The target is ribosomal RNA small subunit methyltransferase D from Pseudomonadota: MAQANKGVNKLRIIGGEWRSRQLPFIDAPSLRPTPNRVRETLFNWLQGDIAGARCLDLFAGSGAIAFEALSRYAAEVVLVEMHKKAAKQLTENLSILEGESESRGLVVNQDALKYVASSPEPFDVIFLDPPYRKNFLPTVLDQVNSLALLKPGGVIYLEHEREESFDWSDWGLEVIKQSKAGQVMCFLLKKGA

The starting design is a 63-residue minibinder: SALEYQREYFREFGRIYNQYYDGDNRIYSAYVEREDEYGRPRYYYMELQKTEDGYDLYVEELQ

Backbone model:
């Protein structure tokens, strides 16, 4: 009768203008939203960085992080998502959230590395939660650095598997916050002036 | 970039709603509100595609 995974899975916006709003997301492993507790911690770290900011969510997925940033008054968020159905769901959710307001969210259905290679205008805040592939995070960070996609004084939030280890100074980044969540390390990194 | 031009073109046309970029086909799309000569709002669905030689525009006025 009912299809597996047809059920409505919802993410909830935690704070800001759209607090408590619930939005559907596509139920697939790589598209599930960042847990509420993790998002709450992240945006507590980002107090003072989000309002008025131009943000990039390079692996947008369900949009949980991007929608939270918009709800907390980011001036613009670009949501990059290569999965076509997920990108369409993001666009539908933004239509619901934005209502009669002019758009502040832009969904880009494109491969993340291709998008970065197009050399977009720089960002104040970049969110990186890439798929777990060998050398993928360093590849992204190399391009972000070489193409100057993070403004001076800007911040990057990223996640990686605990067994990975990086020297953030290789990209001119310094650790501002970090935490451990099971098998994942989470970092807030800042670019020097 | 091409996308920055596509977005700027739409902003010059009107107020942008529900924007989207199809990266594989290089198509920027959105719903756009533009006032007519009498100040009345008109609503459009628009697409602007980057091609090898320039840009292809599609506009459909909504009722």
């Amino acid at each position: 009768m009912a299809q597996a995974n047809k059920g409505v899975n919802k993410l909830r916006i935690i704070g800001g203008e759209w607090r408590s709003r619930q939005l559907p997301f596509i139920d697939a492993p790589s598209l599930r939203p960042t847990p509420n507790r993790v998002r709450e911690t992240l945006f507590n770290w980002l107090q003072g960085d989000i309002a008025g900011a131009r943000c990039l969510d390079l692996f947008a997925g369900s949009g949980a992080i991007a929608f939270e940033a918009l709800s907390r008054y980011a001036a613009e968020v670009v949501l990059v998502e290569m999965h076509k159905k997920a990108a369409k769901q993001l666009t539908e959710n933004l239509s619901i959230l934005e209502g009669e307001s002019e758009s502040r969210g832009l969904v880009v259905n494109q491969d993340a590395l291709k998008y970065v290679a197009s050399s977009p205008e720089p960002f104040d805040v970049i969110f990186l939660d890439p798929p777990y592939r060998k050398n993928f995070l360093p590849t992204v960070l190399d391009q972000v650095n070489s193409l100057a996609l993070l403004k001076p004084g800007g911040v990057i939030y990223l996640e990686h598997e605990r067994e990975e280890s990086f020297d953030w100074s290789d990209w001119g980044l310094e650790v501002i916050k970090q935490s451990k969540a099971g098998q994942v390390m989470c970092f807030l990194l800042k670019k020097g002036a | 970039s091409a996308l920055e031009y596509q977005r700027e073109y739409f902003r010059e046309f009107g107020r942008i709603y529900n924007q989207y970029y199809d990266g594989d086909n290089r198509i920027y799309s959105a719903y756009v509100e533009r006032e007519d000569e009498y100040g009345r709002p008109r609503y459009y669905y628009m697409e602007l595609q980057k091609t090898e030689d320039g840009y292809d525009l599609y506009v459909e006025e909504l009722q």

The site centres on a target strand, G105 to N109, flanked by the loop from G99 to S103 and a helix bearing A87, K88 and T91. The binder's first strand pairs with the target backbone, while its helix lies near the target's R54, E76 and E121. All structures and effects described here come from computation, with no experimental measurement. Edits always name binder residues, and each variant is compared with the reference, the best design up to that point.

## S1N and E33L

The binder's terminal S1 grazes the target's S118, and E33, in its second strand, has no steady target contact. With S1N and E33L, the predicted outcome for binding is an improvement. N1 hydrogen-bonds to the backbone of S118, and L33 brushes the target's E100. The longer amide may reach a partner that serine cannot, although either edit could be responsible. This variant becomes the reference.

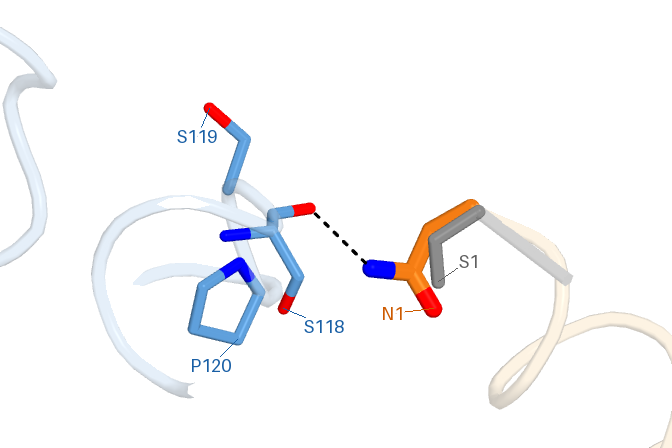
S1N beside the target's S118, S119 and P120, with the old side chain gray, the new one orange and target residues blue. In every panel, a dashed line is a polar contact in that particular model; the text goes by what most predictions agree on, which may be fewer bonds.

## A2V and Y31H

Neither A2 in the binder's helix nor Y31 in its second strand touches the target steadily. The A2V/Y31H variant's predicted affinity decreases. The new residues also stay clear of the target. Elsewhere, binder L3 meets target L106, and binder Q19 gains a hydrogen bond to target S103 but stops packing against G105. These shifts do not clearly explain the decline, and both edits are dropped.

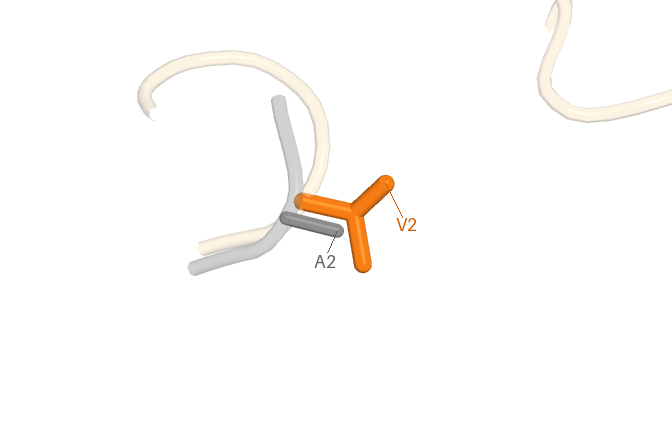
A2V, with no target residue close enough to be drawn.

## E8R, R40N and Y43R

The binder's helical E8 and third-strand R40 lack steady target contacts, whereas nearby Y43 rests against the target's E100 and hydrogen-bonds to it. With E8R, R40N and Y43R, the binder is predicted to bind more tightly. R43 forms a salt bridge with E100, while R8 and N40 remain out of contact. A positive charge plausibly suits this acidic loop, though its contribution is not isolated. All three edits join the reference.

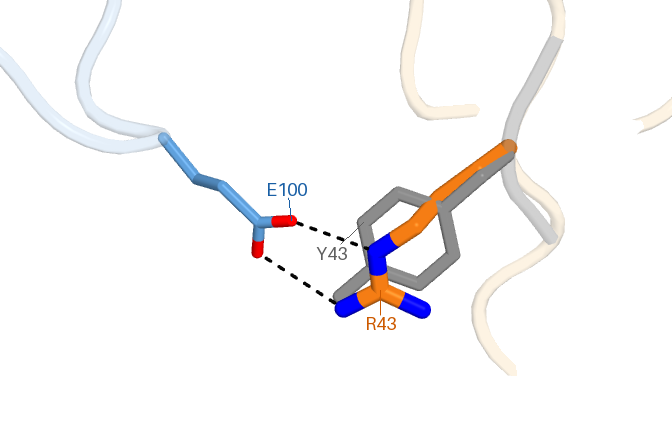
Y43R beside the target's E100.

## I16L and Q49K

Binder I16, in the first strand, shares a backbone hydrogen bond with target S103; Q49, in the third, has no steady contact. The expected outcome of I16L and Q49K is a large decline, and the reference stands. No reliable binding arrangement emerges. Leucine can make the same backbone bond, so the contacts offer no explanation, but β-branched isoleucine may hold the strand in shape better.

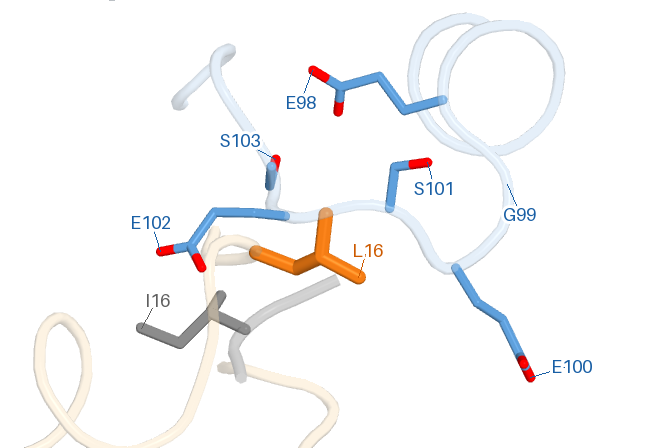
I16L laid onto the reference pose, beside target residues E98 to S103.

## R15Q, I16D and R43Q

Binder R15 hydrogen-bonds to the backbone of target E100 and lies against E102, I16 pairs with S103, and R43 bridges to E100. The R15Q/I16D/R43Q variant's computed affinity falls sharply, so it is set aside. Its position on the target is uncertain. Removing two positive charges and adding a negative one probably makes the acidic loop a poor partner.

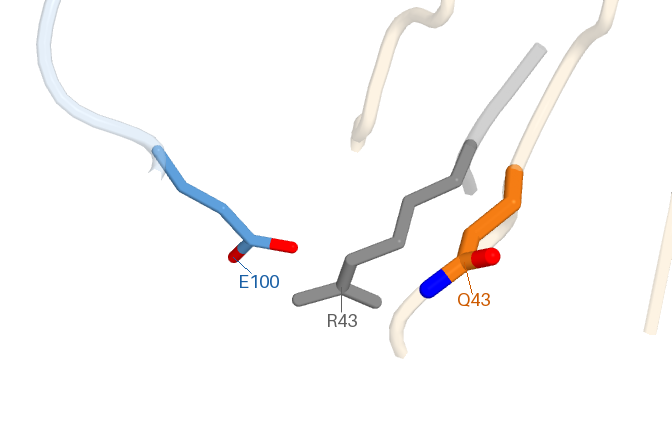
R43Q laid onto the reference pose, beside the target's E100.

## R15Q, I16H and R43Q

The same three binder residues, which contact the target's E100, E102 and S103, are edited again. With R15Q, I16H and R43Q, the modelled binder holds the target far less tightly and is not kept. Again it has no dependable placement. Aspartate's charge therefore cannot be the whole explanation for the previous result; losing the arginines, the isoleucine or both may suffice.

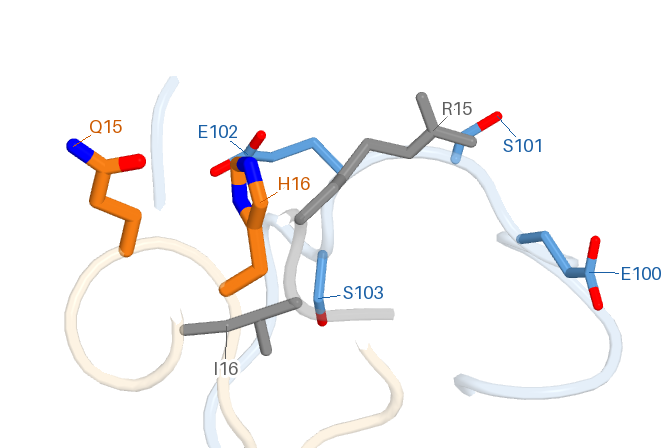
I16H and R15Q laid onto the reference pose, beside target residues E100 to S103.

## N1D, I16P and Q19Y

Binder N1 bonds to target S118 and I16 to S103. Q19, in the first strand, lies against the target's S103, G105 and L106 and hydrogen-bonds to the G105 backbone. N1D, I16P and Q19Y bring a large decline in predicted binding and are rejected.

D1 forms a salt bridge with target R54 and touches E121. P16 rests on E102 but no longer pairs with S103, consistent with proline's lack of an amide hydrogen. Y19 still covers S103 and L106 and pairs with the V107 backbone, but loses G105. Among other shifts, binder R11 gains a salt bridge to E102 and Y20 leaves T91. The new contacts apparently cannot make up for the disturbed strand.

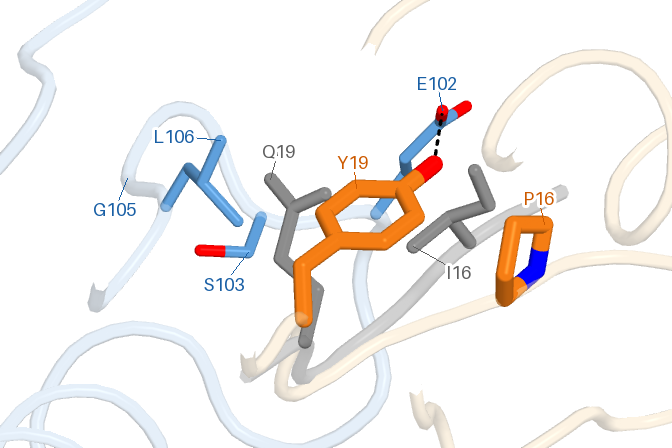
Q19Y and I16P beside the target's E102, S103, G105 and L106.

## N18R and Q19Y

Binder N18 hydrogen-bonds to the backbone of T91 in the target helix, while Q19 bonds to G105. The N18R/Q19Y variant's expected affinity drops steeply, leaving the reference unchanged. The complex cannot be modelled with confidence. Both replacements are bulkier and may be unable to reproduce the bonds that the compact amides make to the target backbone.

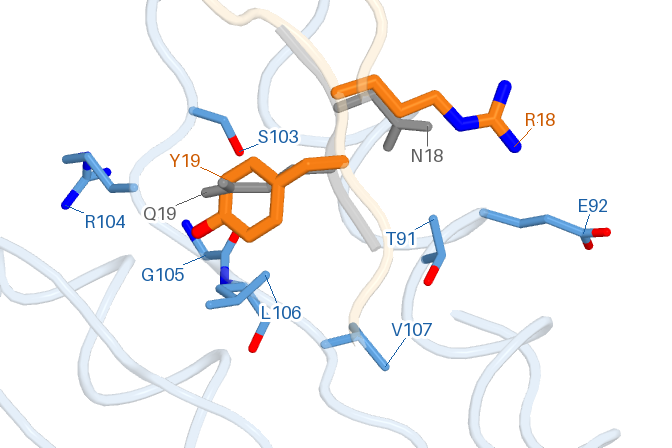
Q19Y and N18R laid onto the reference pose, near the target's T91, E92 and S103 to V107.

## Q19L, G23S and R43K

Binder Q19 bonds to target G105, the loop residue G23 pairs with the N109 backbone, and R43 bridges to E100. With Q19L, G23S and R43K, binding is predicted to be much weaker, and none is retained. The binder finds no convincing position. Leucine cannot donate a side-chain hydrogen bond, and serine may restrict a turn that glycine permits. Lysine preserves the charge, but its effect cannot be separated from theirs.

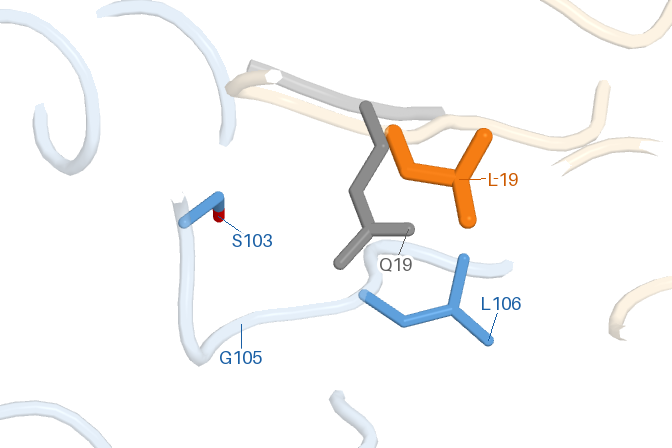
Q19L beside the target's S103, G105 and L106.

## N1I and R43E

Binder N1 hydrogen-bonds to target S118, and R43 pairs its charge with E100. The computed outcome of N1I and R43E is a large decline, so both are discarded. I1 merely grazes S118, and E43 sits close to the like-charged E100, although binder N18 gains a backbone bond to S103. The lost hydrogen bond and the likely repulsion could both contribute.

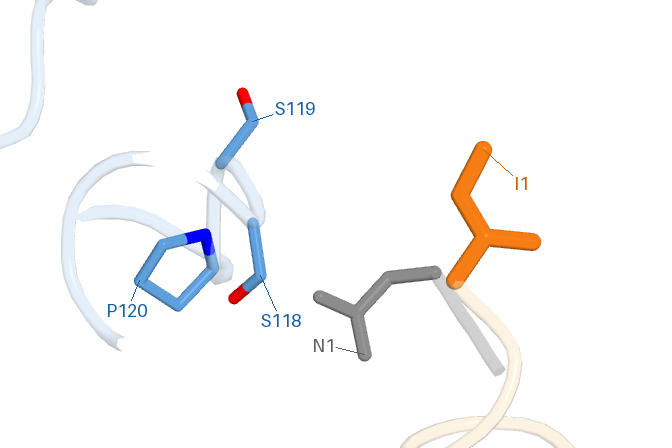
N1I beside the target's S118, S119 and P120.

## Q19G, Y20D and Y21T

Next to Q19 and its bond to target G105, binder Y20 lies across A87, K88, T91, V107 and N109, hydrogen-bonding to the last. Binder Y21 pairs with the backbone of V107 and N109 and rests on V108. The Q19G/Y20D/Y21T variant's predicted affinity decreases greatly, and the reference remains. No trustworthy complex results. The smaller residues probably strip away much of the packing surface, and glycine and aspartate also tend to weaken strands.

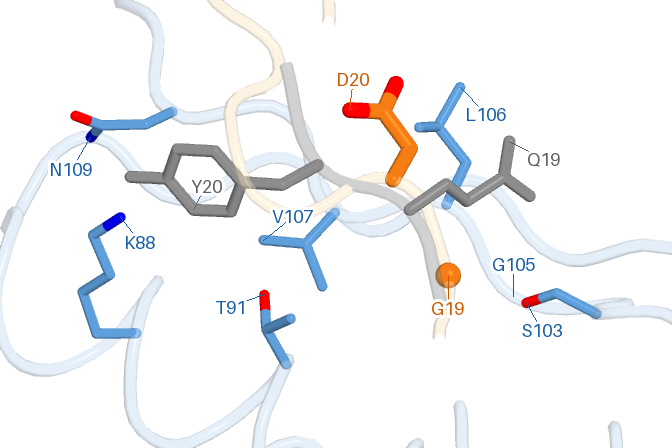
Y20D and Q19G laid onto the reference pose, near target residues including K88, T91, G105, V107 and N109.

## R15L and R43E

Binder R15 and R43 both engage the target's E100, and R15 also touches E102. With R15L and R43E, the binder is expected to bind far less tightly, and the pair is dropped. Its placement is unresolved, whereas R43E alongside N1I still gave a defined complex. This suggests that R15 helps anchor the binder at the acidic loop.

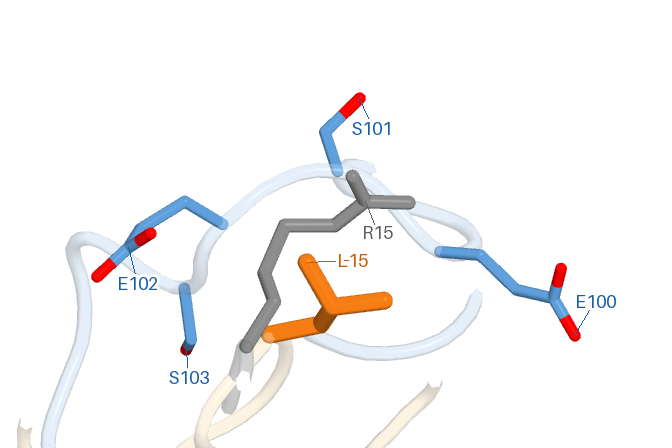
R15L laid onto the reference pose, beside target residues E100 to S103.

## I16P, Q19E and R43Y

Binder I16, Q19 and R43 bond to the target's S103, G105 and E100, respectively. I16P, Q19E and R43Y cause a large decline in modelled binding and go no further. The binding geometry is left in doubt. Tyrosine at 43 was compatible with the earlier complexes, so suspicion falls mainly on proline, which interrupts strand pairing, and glutamate, which lacks glutamine's hydrogen-bond donor.

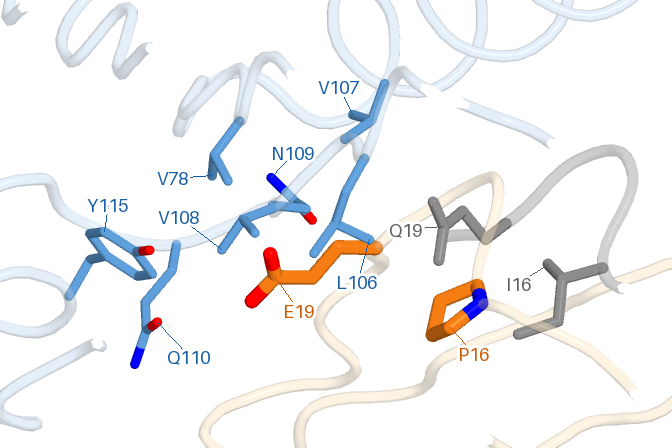
Q19E and I16P laid onto the reference pose, with the target's V78, L106 to Q110 and Y115.

## E4D and I16R

In the binder's helix, E4 forms a salt bridge with target R54 and touches E121; in the strand, I16 pairs with S103. The E4D/I16R variant's computed affinity is far lower, and it is not adopted. No credible arrangement is found. Aspartate may be too short to reach R54, and arginine, like every replacement tried for I16, lacks β-branching.

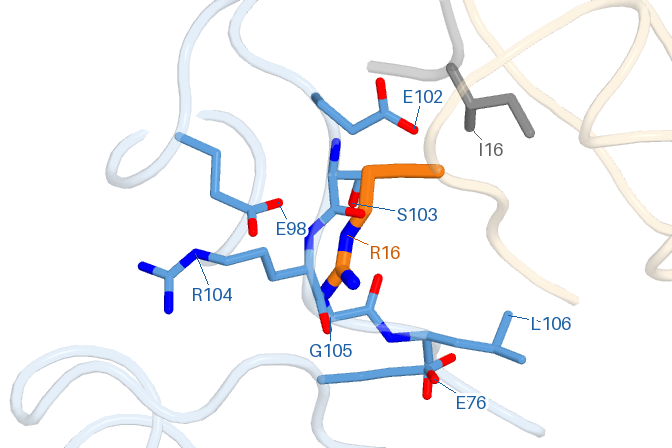
I16R laid onto the reference pose, near the target's E76, E98 and E102 to L106.

## N18G, Y20I and E61Q

Binder N18 bonds to target T91, Y20 spans the target's helix and strand, and E61, in the binder's fourth strand, has no steady contact. With N18G, Y20I and E61Q, predicted binding is much weaker, so the reference is kept. The binder's position is again unclear. Glycine has no side chain to offer T91, and isoleucine lacks tyrosine's broad ring and hydroxyl, which makes these two the likelier causes.

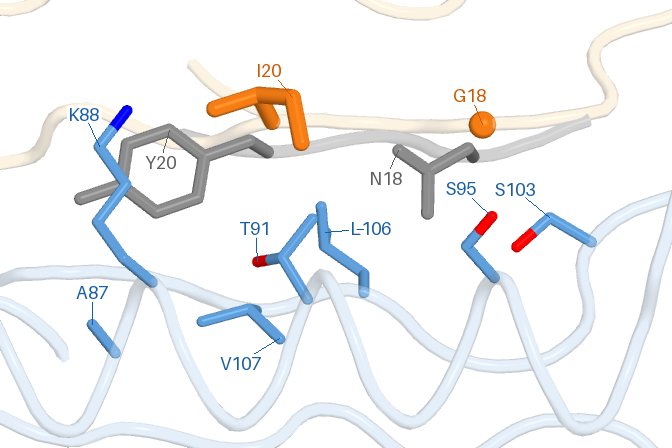
Y20I and N18G laid onto the reference pose, near target residues including A87, K88, T91 and V107.

## What the target asks of a binder

The best design overall carries S1N, E8R, E33L, R40N and Y43R: NALEYQRRYFREFGRIYNQYYDGDNRIYSAYVLREDEYGNPRRYYMELQKTEDGYDLYVEELQ

Its interface is modelled with confidence, and its predicted binding is far better than that of the starting design.

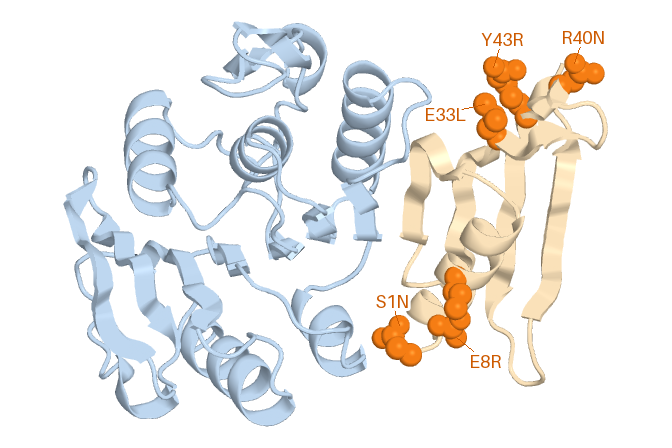
The final complex, with the target pale blue, the binder pale orange and side chains that differ from the start as orange spheres.

The predictions favor an intact binder strand from R15 to Y21, followed by glycine at 23, pairing with the target backbone at S103, V107 and N109. Along it they favor isoleucine at 16, amides at 18 and 19 to bond with the target's T91 and G105, and tyrosines at 20 and 21 to cover the adjoining helix and strand. Arginines at 15 and 43 suit the acidic loop around target E100 and E102. At the periphery, binder N1 bonds to S118, while E4 and R7 complement the target's R54 and E76.

The predictions argue against proline or glycine within the pairing strand, bulky replacements for its amides, smaller ones for its tyrosines, and lost or reversed positive charge facing E100. Because every variant combines edits, these preferences are firmer for each region than for any single residue.